# Designing a minibinder for a WYL domain-containing protein

The target is a WYL domain-containing protein from a Gemmatimonadales bacterium.

Target sequence: MPEPRRTPVPLRTPQEMSNGERLVRAILERRAVRLIYQGLPREIEPHMVGLHEAGEPILVAYRTGGYSHSGELPGCRTFITTEIERVEESDAPFPRARSDFTDQFYSMLEIFAKV

Starting binder sequence: MSERELRERARRIRERRSGEFERYSRAFLETGRLPEPSGETSFRIRRAILSYLRILLHDREPLERTFPELAAGFDRSSGRFEEELERLARELEQ

A model of the two together, with the target as the first chain:
Amino acid sequence: MPEPRRTPVPLRTPQEMSNGERLVRAILERRAVRLIYQGLPREIEPHMVGLHEAGEPILVAYRTGGYSHSGELPGCRTFITTEIERVEESDAPFPRARSDFTDQFYSMLEIFAKV
Amino acid sequence: MSERELRERARRIRERRSGEFERYSRAFLETGRLPEPSGETSFRIRRAILSYLRILLHDREPLERTFPELAAGFDRSSGRFEEELERLARELEQ
Repeated sequence: MPEPRRTPVPLRTPQEMSNGERLVRAILERRAVRLIYQGLPREIEPHMVGLHEAGEPILVAYRTGGYSHSGELPGCRTFITTEIERVEESDAPFPRARSDFTDQFYSMLEIFAKV
Repeated sequence: MSERELRERARRIRERRSGEFERYSRAFLETGRLPEPSGETSFRIRRAILSYLRILLHDREPLERTFPELAAGFDRSSGRFEEELERLARELEQ
């Protein structure tokens, strides 16, 4: 078979989906993700992504595991999305928003997605 | 929204609001209080600043980069400023 060795694919960006787009999809599908955030892995259930009135793009997520700053308990946390190095999608679903999640506490100028 | 569009929009908002955020943050560091609201917009800005400071408090590295004097104040307070911030945020949400 004259199958050529794979020709290098044209230079397509690895950003066929951005971190933000992956988070929106995970929120809408209610799937857990793993973040690499400031060099450390975090296991989370993404609940809301949007733009804070201060101009920071924010992910609100329930942290279920991964590294934490020593002794931190599970609970809703915020992540500045521009500080996320990578979003690793998971097949693990979560059925509903965590009871301590309330979108109004976060002063969002615009919500891109929420559970 | 693409990441480029998101970053550009975020930058424009920060440029418009940075002076207000700096003023309110400094007032909090100096007095433990936010400036008194003078109308609905001022009340909304105070609520947004408290929410933003709570976000930064839970993510220490951005706090240190963005507001190093505020981060140092939180360190010197040994938890008192964090407790005050949470109390103020709850009061504004009532």

All structures and binding effects described here are computed predictions, and none has been measured.

## Round 1: H58Q

What does H58Q, in the binder's second helix, do to the starting design?

Prediction: Binding is stronger. H58 has no lasting contact with the target, whereas Q58 rests against target R77 and T78 and hydrogen-bonds to T78, including its backbone. A flexible amide seems well suited to this strand's polar groups. Nearby, binder D59 trades its contacts with target Y37 for a salt bridge to R77. This design becomes the baseline.

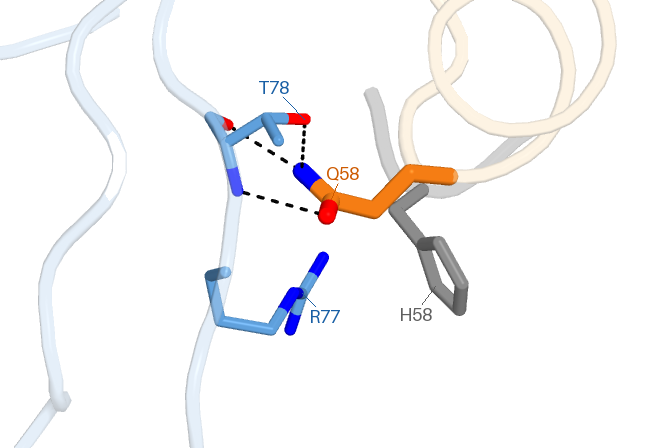
H58Q is shown with target R77 and T78, with the old side chain gray, the new one orange and target residues blue. Each close-up shows one of several predicted models, with close polar atoms joined by dashes; the text follows the consensus of the predictions, so the two can differ.

## Round 2: L6M + Q58L

How does the baseline respond to L6M in helix 1 together with Q58L?

Prediction: Affinity falls sharply, and the binder can no longer be placed reliably. Binder L6 normally sits against the hydrophobic target residues L51, P57 and F112, where methionine may fit differently. Leucine at 58 cannot supply glutamine's side-chain hydrogen bonds. Either change could be responsible, and neither is kept.

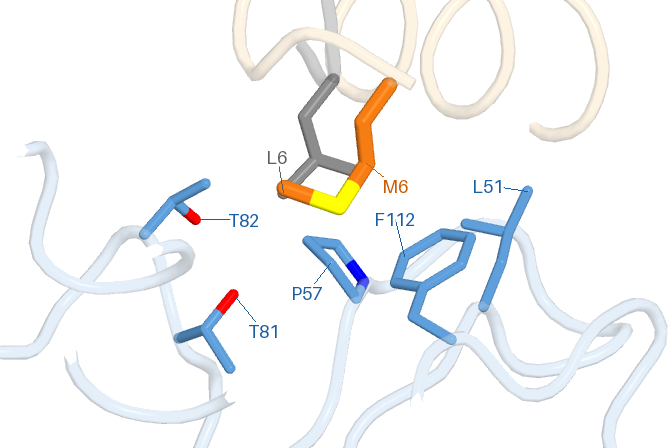
L6M is shown with target L51, P57, T81, T82 and F112.

## Round 3: L6M + R65Y

What if L6M is paired with R65Y in helix 3?

Prediction: Binding is much weaker, with no dependable model of the complex. Tyrosine lacks the charge behind binder R65's salt bridge to target E56. Both pairs containing L6M fare badly, which casts suspicion on methionine without isolating it. The baseline stays.

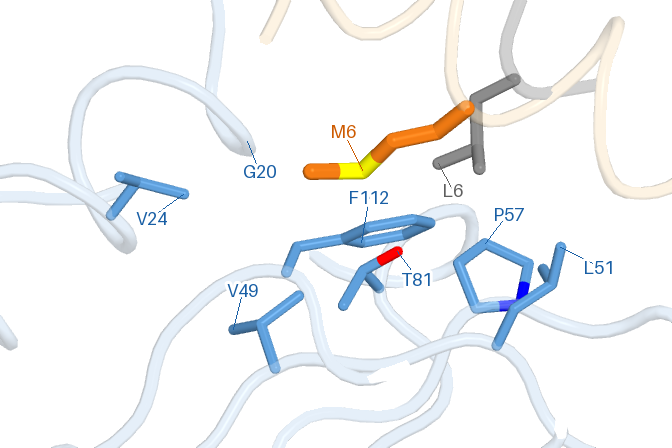
L6M is shown with target G20, V24, V49, L51, P57 and F112.

## Round 4: L6A + E61D

How do two shorter side chains, L6A and E61D in helix 3, fare?

Prediction: Binding is reduced. A6 loses leucine's hold on target L51, P57 and F112. Binder E61 lies near the like-charged target E83, while D61 touches target Q38. Lost hydrophobic packing is a plausible cause, although the two effects cannot be separated. Both changes are dropped.

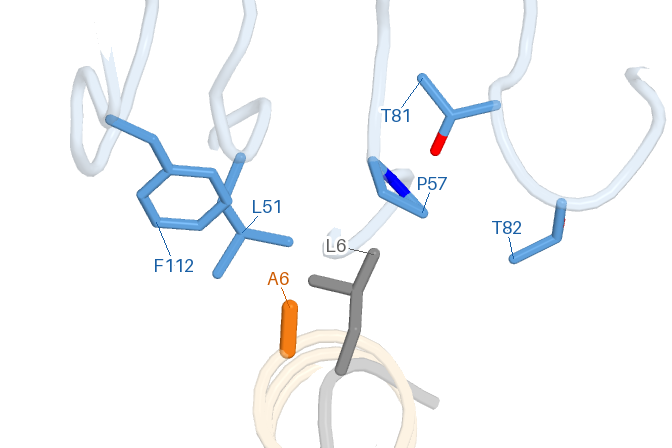
L6A is shown with target L51, P57, T81, T82 and F112.

## Round 5: I13K + R47G

What follows from I13K in helix 1 and R47G in helix 2?

Prediction: Affinity falls steeply, and the binding arrangement becomes uncertain. Binder I13 nestles against target L51, G55 and L109, a largely nonpolar setting that probably disfavors a charge. Binder R47 only grazes target S107, but glycine could loosen its helix. The baseline is retained.

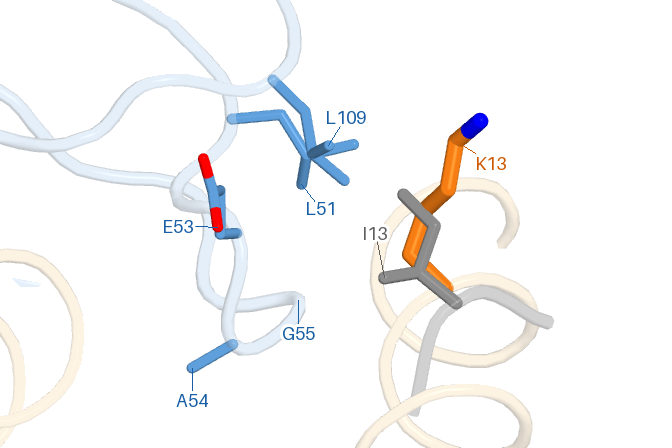
I13K is shown with target L51, E53, A54, G55 and L109.

## Round 6: I13D

What does I13D do on its own?

Prediction: Binding is far weaker, again without a trustworthy placement. This time position 13 alone accounts for the loss. Aspartate is short, charged and costly to strip of water against target L51 and L109. Together with the lysine result, this suggests a need for a nonpolar side chain. I13 stays.

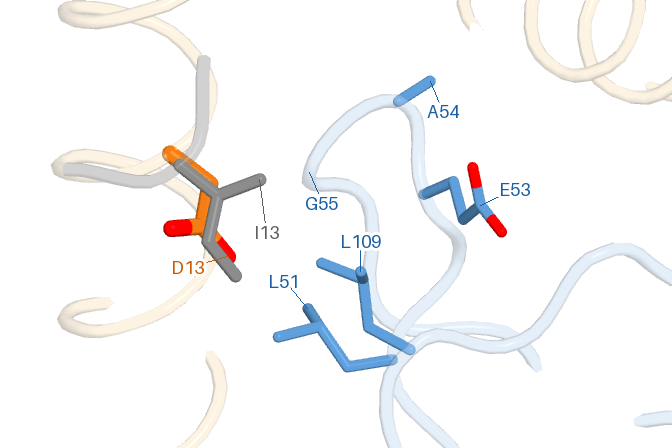
I13D is shown with target L51, E53, A54, G55 and L109.

## Round 7: P62I + R80A

What is the effect of P62I in helix 3 with R80A in helix 5?

Prediction: Affinity rises substantially. Binder P62 touches target I80, and I62 extends that packing to target E83. Binder D59 regains target Y37 and hydrogen-bonds to Q38, while giving up its salt bridge to R77.

Binder position 80 makes no persistent contact as either residue. Fuller packing at 62 is therefore the more visible explanation, though R80A could help indirectly. Both changes enter the baseline.

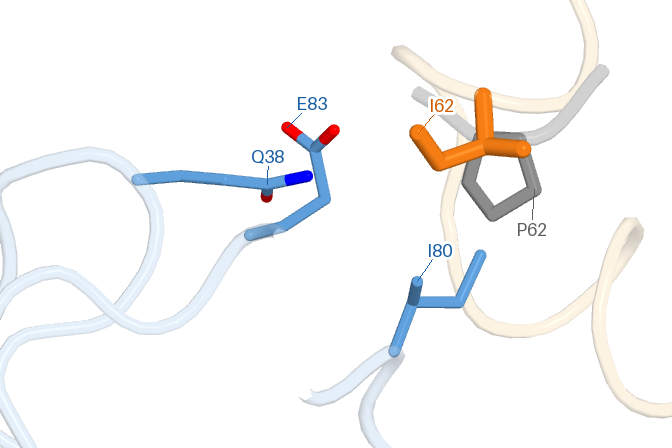
P62I is shown with target Q38, I80 and E83.

## Round 8: F43Q + A48I

How does helix 2 take F43Q + A48I?

Prediction: Binding is improved. Binder A48 touches target E53, and the larger I48 also reaches A54, apparently covering more of this loop. Neither residue at binder position 43 steadily engages the target.

Elsewhere, binder Y52 gains a hydrogen bond to target E56 and binder D59 recovers its salt bridge to R77, although some packing is lost, including binder F21 against target A54. The gain belongs to the pair, which is carried forward.

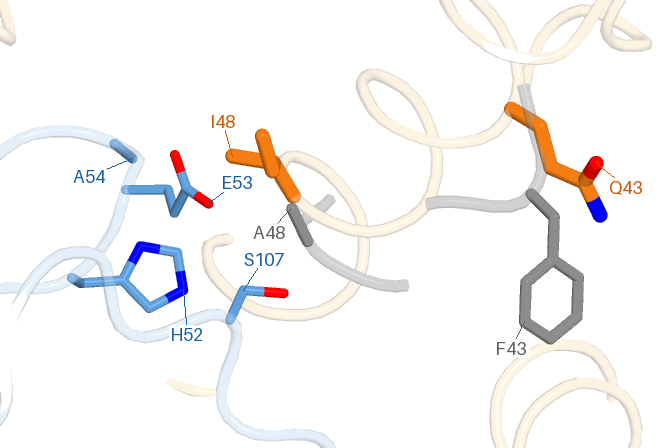
A48I, from the A48I + F43Q pair, is shown with target H52, E53, A54 and S107.

## Round 9: R9N + R17H

What happens when R9N + R17H replaces two arginines in helix 1?

Prediction: Binding is greatly reduced, and the model leaves the binder's position unresolved. Binder R9 lies against target L51 and pairs with E110. Binder R17 pairs with target E53 and hydrogen-bonds to its backbone. Asparagine and histidine are shorter and usually uncharged, so they probably cannot maintain these links. Both arginines remain.

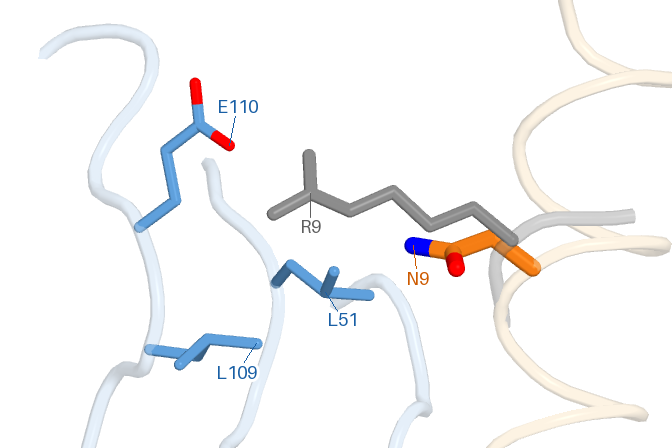
R9N is shown with target L51, L109 and E110.

## Round 10: R14M + Q58M

How does the binder fare with R14M in helix 1 and Q58M in helix 2?

Prediction: Affinity falls a long way. M14 touches target G55 and E56, but lacks arginine's hydrogen bond to the G55 backbone and its salt bridge to E56. M58 lies against target R77 and T78 without glutamine's hydrogen bonds, and binder D59 loses its salt bridge to R77. Packing seems a poor substitute for polar pairing at one or both sites. The baseline holds.

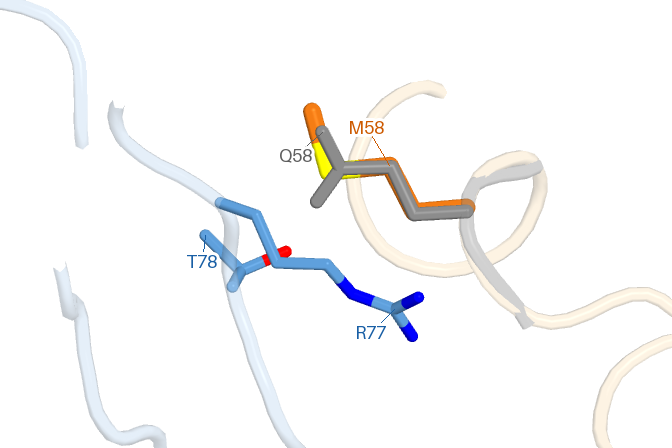
Q58M is shown with target R77 and T78.

## Round 11: Y52Q

What does Y52Q change in helix 2?

Prediction: Binding is weaker. Binder Y52 covers target A54 and E56 and hydrogen-bonds to E56, whereas Q52 keeps only the A54 contact. New contacts elsewhere do not make up the difference. Tyrosine's broad ring and hydroxyl appear to suit this spot better than an amide, so Y52 is kept.

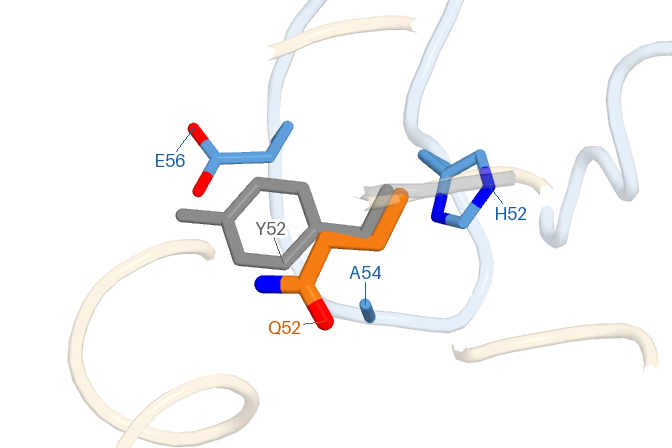
Y52Q is shown with target H52, A54 and E56.

## Round 12: A10Y + Y52V

What comes of combining A10Y in helix 1 with Y52V?

Prediction: Affinity drops markedly, and no convincing complex emerges. Binder A10 just brushes target L51, G55 and P57, so a tyrosine there may crowd the interface. Valine at 52 has neither the ring nor the hydroxyl that engages target E56. Either could matter, and the baseline is unchanged.

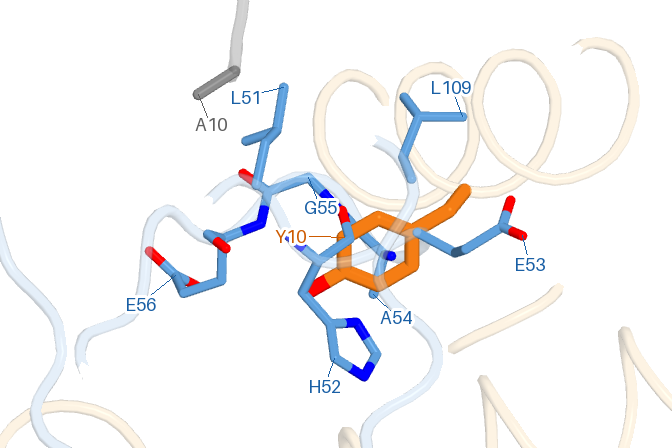
A10Y, laid onto the earlier design's pose, is shown with target L51, H52, E53, A54, G55, E56 and L109.

## Round 13: I55M

How does I55M, a swap between hydrophobic residues in helix 2, turn out?

Prediction: Affinity falls. Binder I55 fits among target H52, I58, T78 and I80. M55 keeps I58 and T78 and reaches E56, but loses H52 and I80. Isoleucine's compact, branched shape seems to matter beyond hydrophobicity alone, and it stays in the baseline.

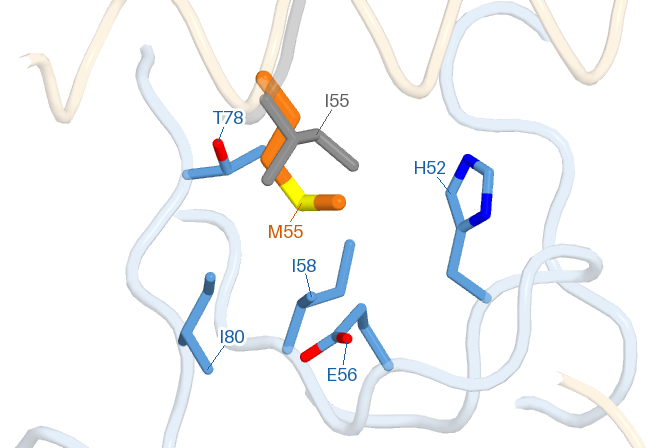
I55M is shown with target H52, E56, I58, T78 and I80.

## Round 14: I62Y + E93Y

What do I62Y in helix 3 and E93Y in helix 5 do together?

Prediction: Binding is essentially unchanged. Y62 still meets target I80 and E83, and exchanges the Q38 contact for packing and a hydrogen bond with E56. Binder position 93 touches target F105 either way. Other contacts come and go, including a lost contact between binder I55 and target I80, so gains and losses may cancel. The pair is not adopted.

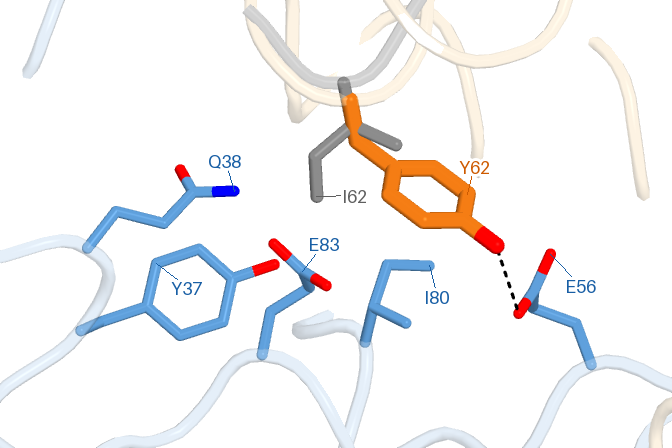
I62Y is shown with target Y37, Q38, E56, I80 and E83.

## Round 15: I48K + R65N

What results from I48K in helix 2 with R65N in helix 3?

Prediction: Binding is much reduced, with the binder's placement in doubt. Lysine might be expected to suit target E53, but it replaces the branched side chain that packs against E53 and A54. Asparagine cannot reproduce binder R65's salt bridge, which in this baseline is to target E83. Their separate effects are unknown, and neither is carried forward.

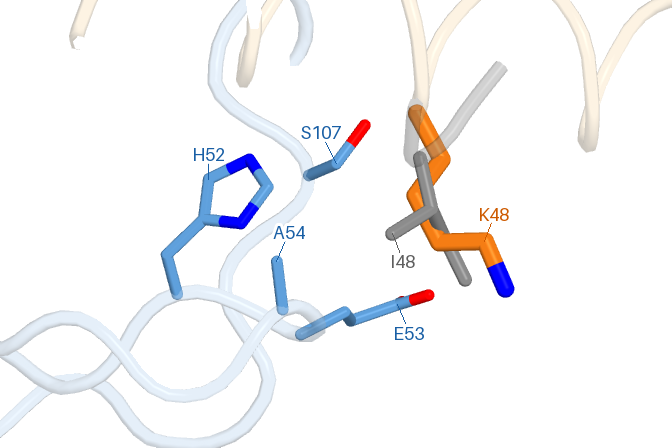
I48K is shown with target H52, E53, A54 and S107.

## Round 16: R9I + I55F

How does the baseline respond to R9I in helix 1 and I55F in helix 2?

Prediction: Affinity falls heavily, and the complex cannot be modelled with confidence. Isoleucine at 9 gives up the charge that pairs with target E110. A rigid ring at 55 may be too bulky for the space among target H52, I58, T78 and I80. The loss cannot be assigned to one change, and the baseline stands.

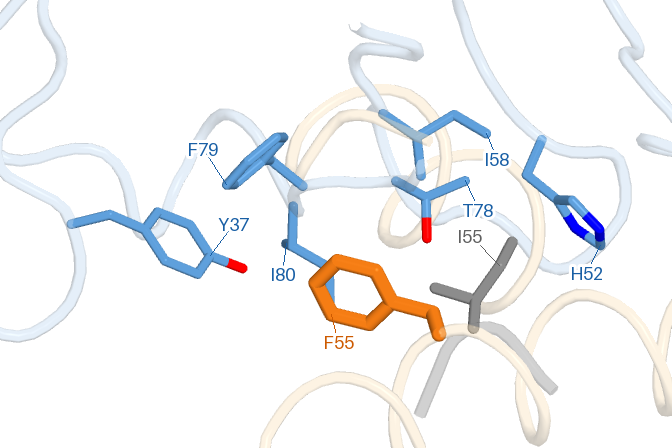
I55F, laid onto the earlier design's pose, is shown with target Y37, H52, I58, T78, F79 and I80.

## What this target wants from a binder

The best design is the round 8 baseline, carrying F43Q + A48I + H58Q + P62I + R80A. Its predicted binding is much stronger than that of the starting design, and its interface is modelled with confidence.

Final binder sequence: MSERELRERARRIRERRSGEFERYSRAFLETGRLPEPSGETSQRIRRIILSYLRILLQDREILERTFPELAAGFDRSSGAFEEELERLARELEQ

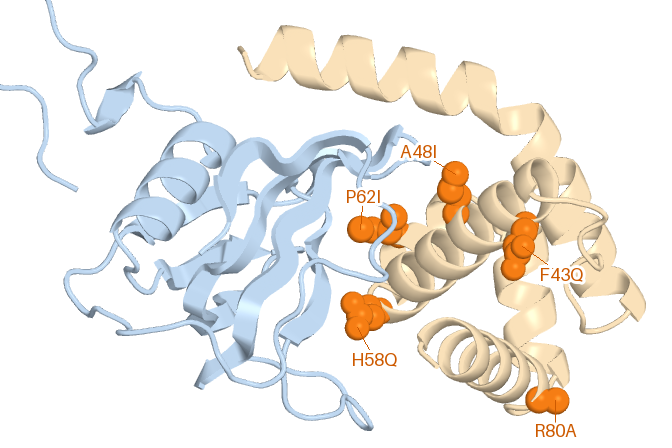
The final complex is shown with the target pale blue, the binder pale orange and side chains that differ from the start as orange spheres.

The predictions favor well-fitted hydrophobic side chains combined with specific polar contacts. Single changes give the clearest evidence. Binder position 13 favors isoleucine against target L51 and G55, and position 55 favors isoleucine among target H52, I58, T78 and I80. Position 52 favors tyrosine over target A54 and E56, and position 58 favors glutamine that hydrogen-bonds to target T78.

Paired changes give more tentative support to binder L6 against target P57 and F112, I48 against target E53 and A54, and a substantial side chain at 62 against target I80 and E83, where isoleucine and tyrosine both appear acceptable. They also favor keeping binder R9, R14, R17 and R65, which pair with target E110, E56, E53 and E83, respectively.

The predictions argue against charge at binder position 13, methionine at 55 and loss of the tyrosine at 52. With less certainty, they disfavor replacing L6, adding bulk at 10 or 55, placing lysine at 48, and trading Q58 or those arginines for side chains that cannot keep their polar contacts.